# Side-chain replacements in a minibinder for L-rhamnose mutarotase

The target is L-rhamnose mutarotase from Mangrovimonas.

Target sequence: MTYCFTLDLQPDPELIAEYEHWHSPQKIKPEIVAGLRNIGIEDMQIFRWNTRMCMVVTVPDGFNWEAQMAKLAEMPGQREWELLMDAYQQRLTNGEDKWLEMTPIFKLTDC

Starting binder: MSLQERLEALEEIVKELKREEPDPLADSILELISFSKKRKNPEILERDIRTAIQLIEALREQMRRRRAQ

Modelled complex:
Amino acid sequence: MTYCFTLDLQPDPELIAEYEHWHSPQKIKPEIVAGLRNIGIEDMQIFRWNTRMCMVVTVPDGFNWEAQMAKLAEMPGQREWELLMDAYQQRLTNGEDKWLEMTPIFKLTDC
Amino acid sequence: MSLQERLEALEEIVKELKREEPDPLADSILELISFSKKRKNPEILERDIRTAIQLIEALREQMRRRRAQ
Repeated sequence: MTYCFTLDLQPDPELIAEYEHWHSPQKIKPEIVAGLRNIGIEDMQIFRWNTRMCMVVTVPDGFNWEAQMAKLAEMPGQREWELLMDAYQQRLTNGEDKWLEMTPIFKLTDC
Repeated sequence: MSLQERLEALEEIVKELKREEPDPLADSILELISFSKKRKNPEILERDIRTAIQLIEALREQMRRRRAQ
């Protein structure tokens, strides 16, 4: 199953570059990658255009988002990573979730 | 105390914690501080300082938990 989430970055070129630096293969923290794999995420890619991001996530069928995201939040390094990421991100709403799920509107393989 | 002086004080705290016990989080905080020294926008600098404070407190807590085990 594939899902897409959206979130914005602060509109400052240096902050955008730093955000991408933190996500480079050379800098990404191994414990963050380990946490994602531990909760059963099969793949995750983040794309950016201007200040808008799209995070494409692949998970097994029947993946329990609420339960697995709650588990991830307690894994080593995750809280500190989210605190650091907050410095670069711009929330789209005042809600609790930073990444907002996008509504799928077309899937070729359904046709 | 100026925002830059606060940033320098935070840097020294992290360096001391790192000398006590090396930790990748300490390295990340120092890298954030390094970026922050170049900030031209004081609102960004102030946010960086708040972020660094939160991360330092998280680092102290991690060190305390490890020593209790």

All structures and binding changes here are computed predictions, and none has been checked by experiment.

## 1. p.Ala58Val

Problem: Binder Ala58, in helix 3, touches target Glu80. Is predicted binding worse after p.Ala58Val than in the starting design?

Solution: No, it is about the same, so the start remains the running best. Valine also reaches target Arg79, but that contact seems to add little.

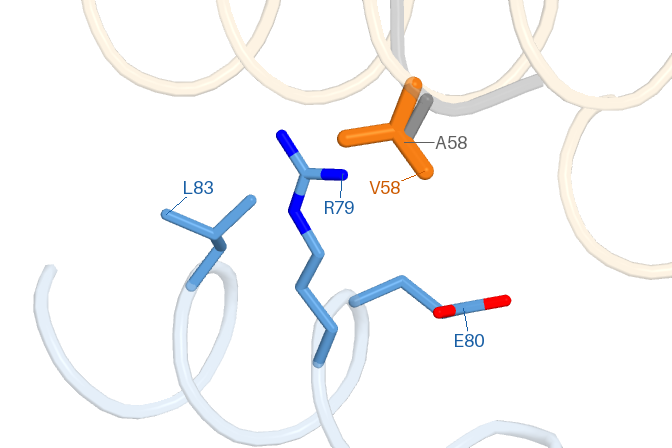
p.Ala58Val beside target Arg79, Glu80 and Leu83, with the old side chain gray, the new one orange and target residues blue. These views use one predicted model apiece and draw its polar contacts as dashes; a bond that most other predictions lack is treated as absent in the text.

## 2. p.Glu31Leu

Problem: In helix 2, binder Glu31 hydrogen-bonds to target His21, touches Trp22 and forms a salt bridge with Lys27. Does p.Glu31Leu improve predicted affinity?

Solution: No, it drops sharply. Leucine touches target Trp22 and Lys27 but can form neither polar bond, which probably explains the loss.

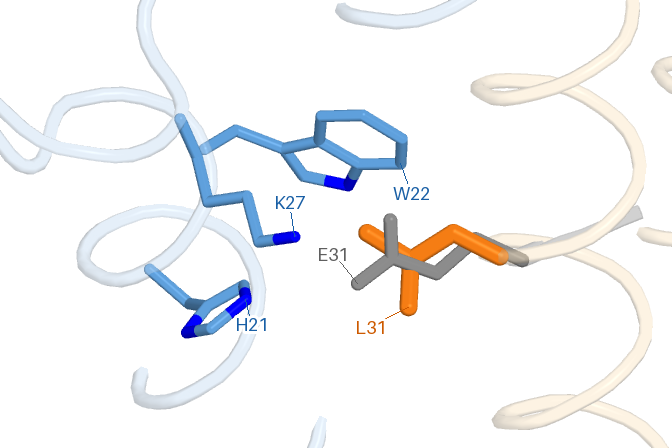
p.Glu31Leu with target His21, Trp22 and Lys27.

## 3. p.Ile44Leu

Problem: Binder Ile44, in helix 3, rests against target Asp12 and Leu15. Would you expect p.Ile44Leu to loosen the binder's hold?

Solution: Yes, the modelled hold loosens. Leucine keeps only the Leu15 contact, while binder Arg39 gains a salt bridge to target Glu14. These shifts do not clearly explain the decline.

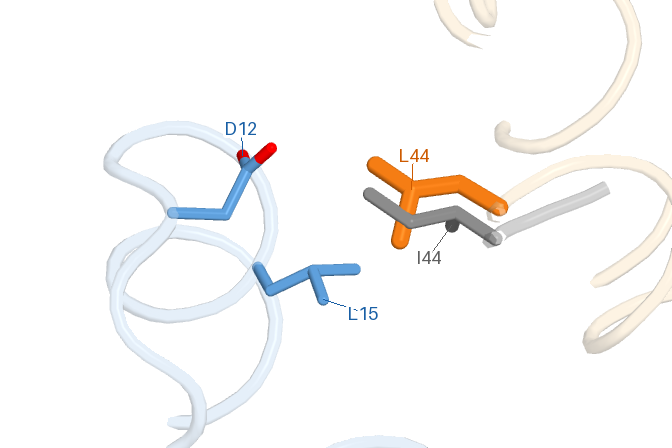
p.Ile44Leu near target Asp12 and Leu15.

## 4. p.Gln62Arg

Problem: Binder Gln62, in helix 3, hydrogen-bonds to target Glu80. Is the p.Gln62Arg candidate predicted to bind worse than the running best?

Solution: No, it is predicted to bind better and becomes the running best. Arginine trades the hydrogen bond for a salt bridge with the target's Glu31, and pairing opposite charges is the likely benefit.

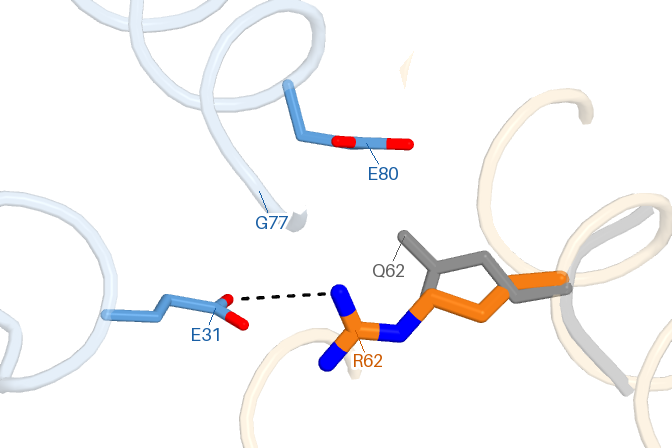
p.Gln62Arg among target Glu31, Gly77 and Glu80.

## 5. p.Phe35Arg

Problem: Binder Phe35, in helix 2, nestles against target Glu18, His21 and Trp22. Does p.Phe35Arg raise the computed affinity?

Solution: No, it falls steeply. Arginine still meets Glu18 and hydrogen-bonds to His21, but it loses Trp22. A flexible, charged chain is probably a poor substitute for a ring among aromatic neighbors.

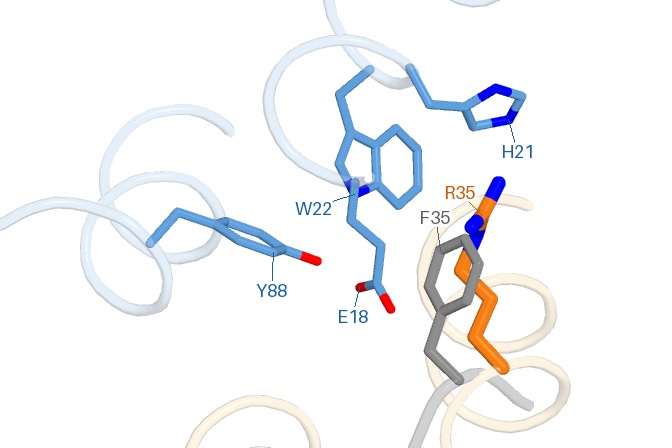
p.Phe35Arg with target Glu18, His21, Trp22 and Tyr88.

## 6. p.Arg47Asp

Problem: Binder Arg47, in helix 3, contacts target Gln10 and Ala87. Would you expect p.Arg47Asp to weaken the grip?

Solution: No, the predicted grip is essentially unchanged, and arginine stays. Aspartate makes no lasting contact with the target, suggesting that this position contributes little.

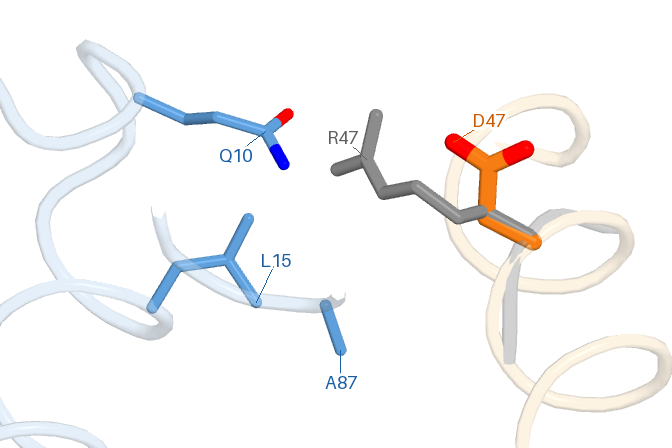
p.Arg47Asp near target Gln10, Leu15 and Ala87.

## 7. p.Glu31Trp

Problem: Binder Glu31 has polar bonds to target His21 and Lys27 and lies against Trp22. Is modelled binding worse after p.Glu31Trp?

Solution: Yes, much worse. Tryptophan touches all three residues but, like leucine, loses the hydrogen bond and salt bridge. Bulk apparently cannot replace the carboxylate.

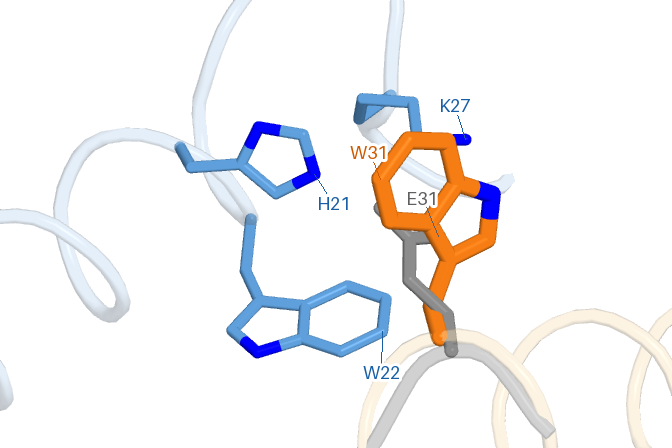
p.Glu31Trp beside target His21, Trp22 and Lys27.

## 8. p.Leu55Phe

Problem: Binder Leu55, in helix 3, sits against target Glu80, Leu83 and Leu84. Can you tell whether p.Leu55Phe improves predicted affinity?

Solution: Predicted affinity drops heavily. This candidate cannot be placed reliably on the target, so its contacts are unknown. The rigid ring may be too large for the space leucine fills.

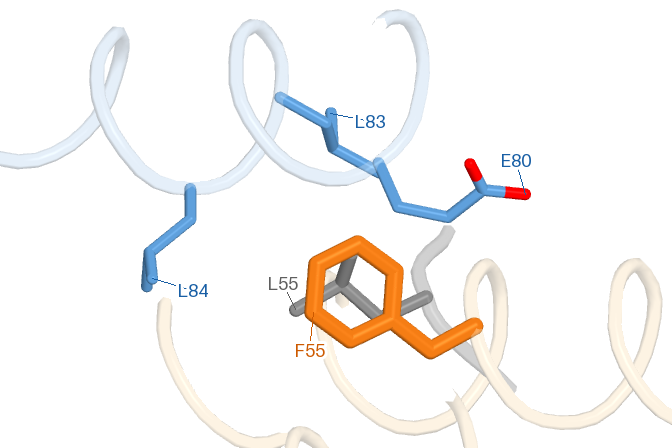
p.Leu55Phe with target Glu80, Leu83 and Leu84.

## 9. p.Arg67Ala

Problem: Binder Arg67, late in helix 3, has no stable contact with the target. Should we expect p.Arg67Ala to loosen the hold?

Solution: No, the computed hold is about the same, and the replacement is not kept. Alanine likewise finds no partner. Binder Thr51 loses touch with target Ala87, at no apparent cost.

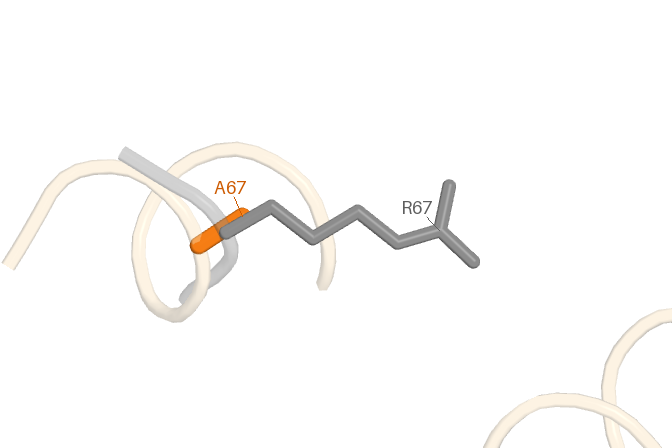
p.Arg67Ala, with no target residue close enough to draw.

## 10. p.Thr51Ile

Problem: Binder Thr51, in helix 3, touches target Ala87. Does p.Thr51Ile make a worse predicted binder than the running best?

Solution: No, the two rank about equally, so threonine stays. Isoleucine reaches target Asp86 as well as Ala87, but a nonpolar group probably gains little beside an acid.

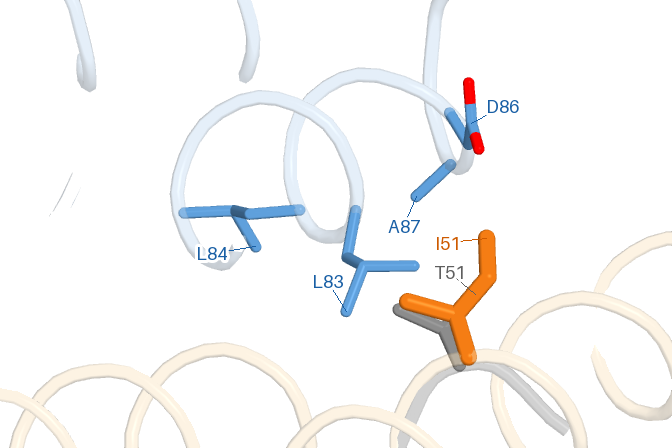
p.Thr51Ile near target Leu83, Leu84, Asp86 and Ala87.

## 11. p.Ser28Tyr

Problem: Binder Ser28, in helix 2, touches target Trp22 and hydrogen-bonds to Lys29. Does p.Ser28Tyr improve modelled affinity?

Solution: No, it drops. Tyrosine contacts target Trp22, Lys29, Trp81 and Leu84 and hydrogen-bonds to the backbone of Lys27 and Lys29. However, binder Arg62 now lies near the similarly charged target Lys29. Repulsion or crowding may outweigh the added contacts.

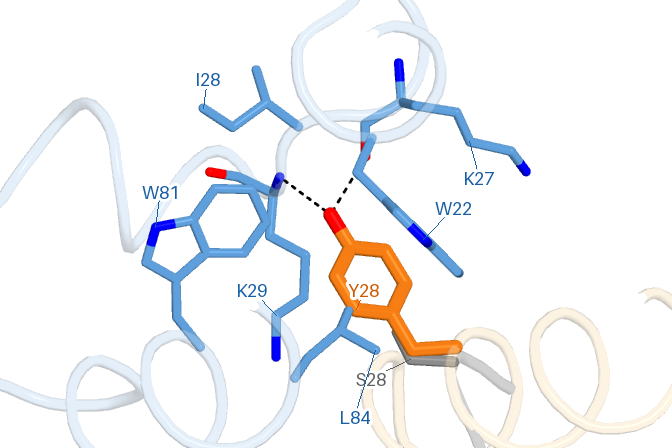
p.Ser28Tyr among target Trp22, Lys27, Lys29, Trp81 and Leu84.

## 12. p.Leu32Ile

Problem: Binder Leu32, in helix 2, leans on target Leu84. Would you expect p.Leu32Ile to slacken the hold?

Solution: Yes, the predicted hold weakens. Isoleucine still touches Leu84, so the contacts offer no explanation. Its branching next to the backbone may suit this helical position less well.

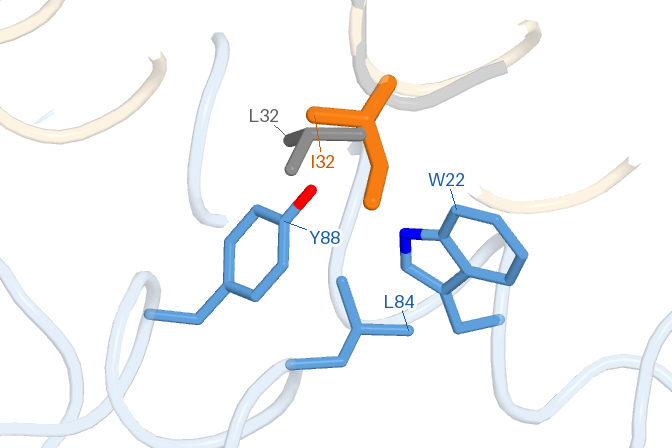
p.Leu32Ile with target Trp22, Leu84 and Tyr88.

## 13. p.Ile44Arg

Problem: Binder Ile44 meets target Asp12 and Leu15. Is computed binding worse after p.Ile44Arg?

Solution: No, it is about the same, and isoleucine stays. Arginine touches only Leu15, and binder Thr51 loses target Ala87. Since arginine and leucine both give up Asp12, that loss alone is unlikely to explain leucine's result.

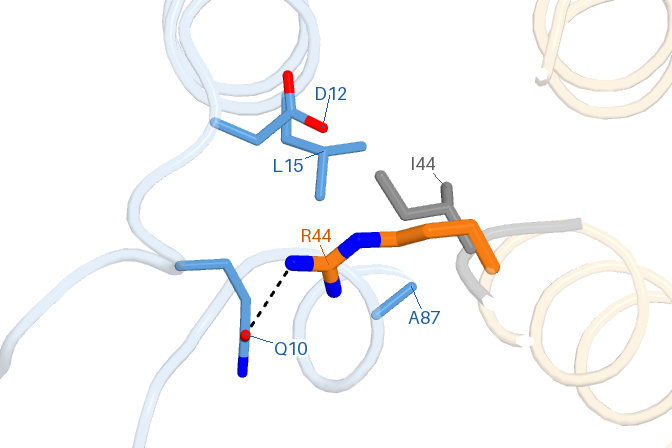
p.Ile44Arg near target Gln10, Asp12, Leu15 and Ala87.

## 14. p.Arg39Asn

Problem: Binder Arg39, in the loop between helices 2 and 3, forms a salt bridge with target Glu18. Does p.Arg39Asn increase predicted affinity?

Solution: No, it falls a long way. Asparagine hydrogen-bonds to target Asp12 instead, and binder Thr51 loses target Ala87. This acidic patch probably favors a long, positive side chain.

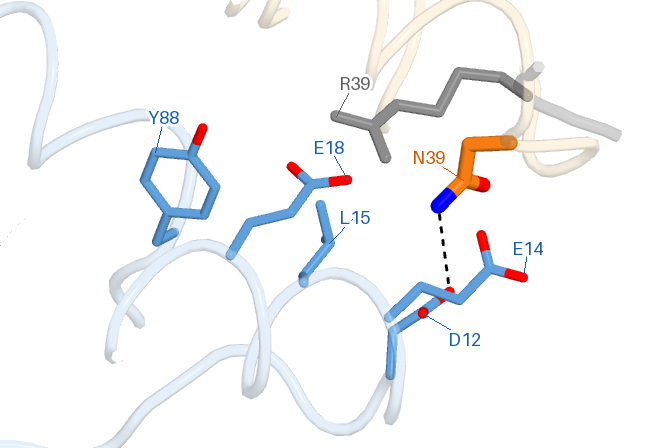
p.Arg39Asn among target Asp12, Glu14, Leu15 and Glu18.

## 15. p.Ser28Thr

Problem: Binder Ser28 lies against target Trp22 and hydrogen-bonds to Lys29. Would you expect p.Ser28Thr to loosen the grip?

Solution: No, the modelled grip tightens, making this candidate the running best. Threonine keeps both interactions and also rests against Lys29. Its extra methyl group probably adds packing without tyrosine's bulk.

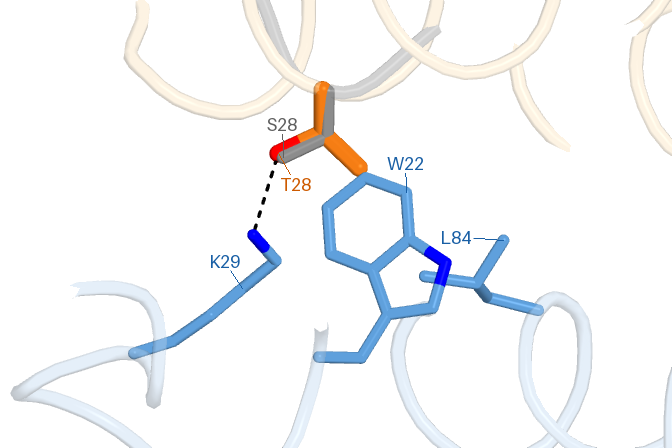
p.Ser28Thr beside target Trp22, Lys29 and Leu84.

## 16. p.Arg62Tyr

Problem: Binder Arg62 forms a salt bridge with the target's Glu31. Is the binder predicted to be worse after p.Arg62Tyr?

Solution: Yes, it ranks below the running best. Tyrosine makes no persistent target contact, supporting the idea that the charge pair matters.

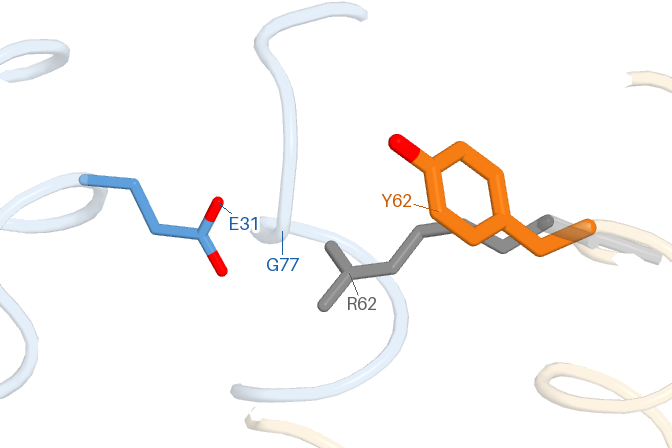
p.Arg62Tyr near target Glu31 and Gly77.

## 17. p.Leu32Phe

Problem: Binder Leu32 contacts only Leu84 on the target. Does p.Leu32Phe improve computed affinity?

Solution: Yes, it improves, and this candidate becomes the running best. Phenylalanine spans target Leu84, Ala87 and Tyr88, although binder Arg47 loses its contact with Ala87. The ring likely covers this hydrophobic patch more fully than leucine or isoleucine.

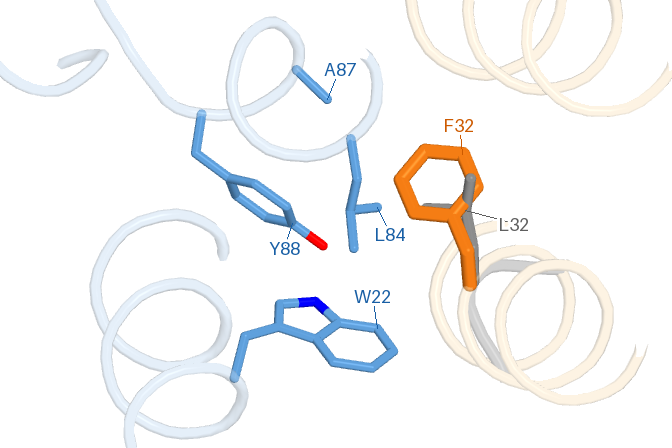
p.Leu32Phe with target Trp22, Leu84, Ala87 and Tyr88.

## 18. p.Thr28Asp

Problem: Binder Thr28 touches target Trp22 and Lys29, hydrogen-bonding to the latter. Would you expect p.Thr28Asp to weaken the hold?

Solution: No, the predicted hold is roughly unchanged, so threonine stays. Aspartate keeps Trp22 and forms salt bridges with target Lys27 and Lys29, while binder Leu55 gains contact with target Leu84. These gains may simply offset the lost hydrogen bond and packing at Lys29.

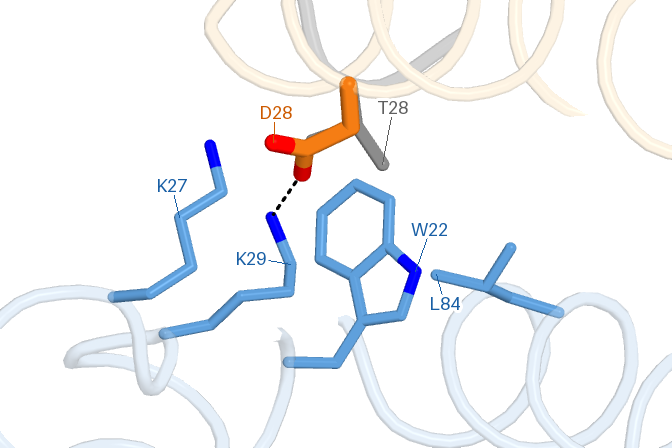
p.Thr28Asp among target Trp22, Lys27, Lys29 and Leu84.

## What this target wants from a binder

The best design carries p.Ser28Thr + p.Leu32Phe + p.Gln62Arg. It is predicted to bind far better than the start, with a confidently modelled interface.

Final binder: MSLQERLEALEEIVKELKREEPDPLADTILEFISFSKKRKNPEILERDIRTAIQLIEALRERMRRRRAQ

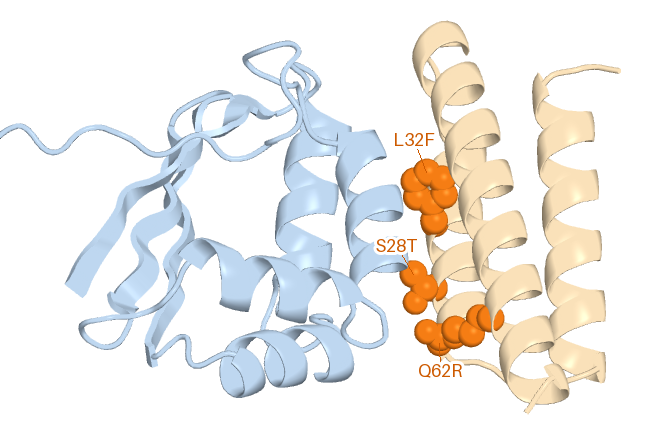
The final complex, with the target pale blue, the binder pale orange and side chains that differ from the start as orange spheres.

The predictions favor aromatic rings at binder positions 32 and 35, facing target Leu84 and Tyr88, and His21 and Trp22, respectively. They also favor complementary charges: binder Glu31 with target Lys27, binder Arg39 with target Glu18, and binder Arg62 with target Glu31. Binder position 28 does best with a compact polar residue, threonine or aspartate, and position 55 with leucine.

The same predictions argue against removing those charges or the ring at binder position 35, placing large rings at 28 or 55, and using isoleucine at 32 or leucine at 44. The replacements tried at 47, 51, 58 and 67 make little difference. Extra contacts appear to help only when a side chain's size and chemistry suit the site.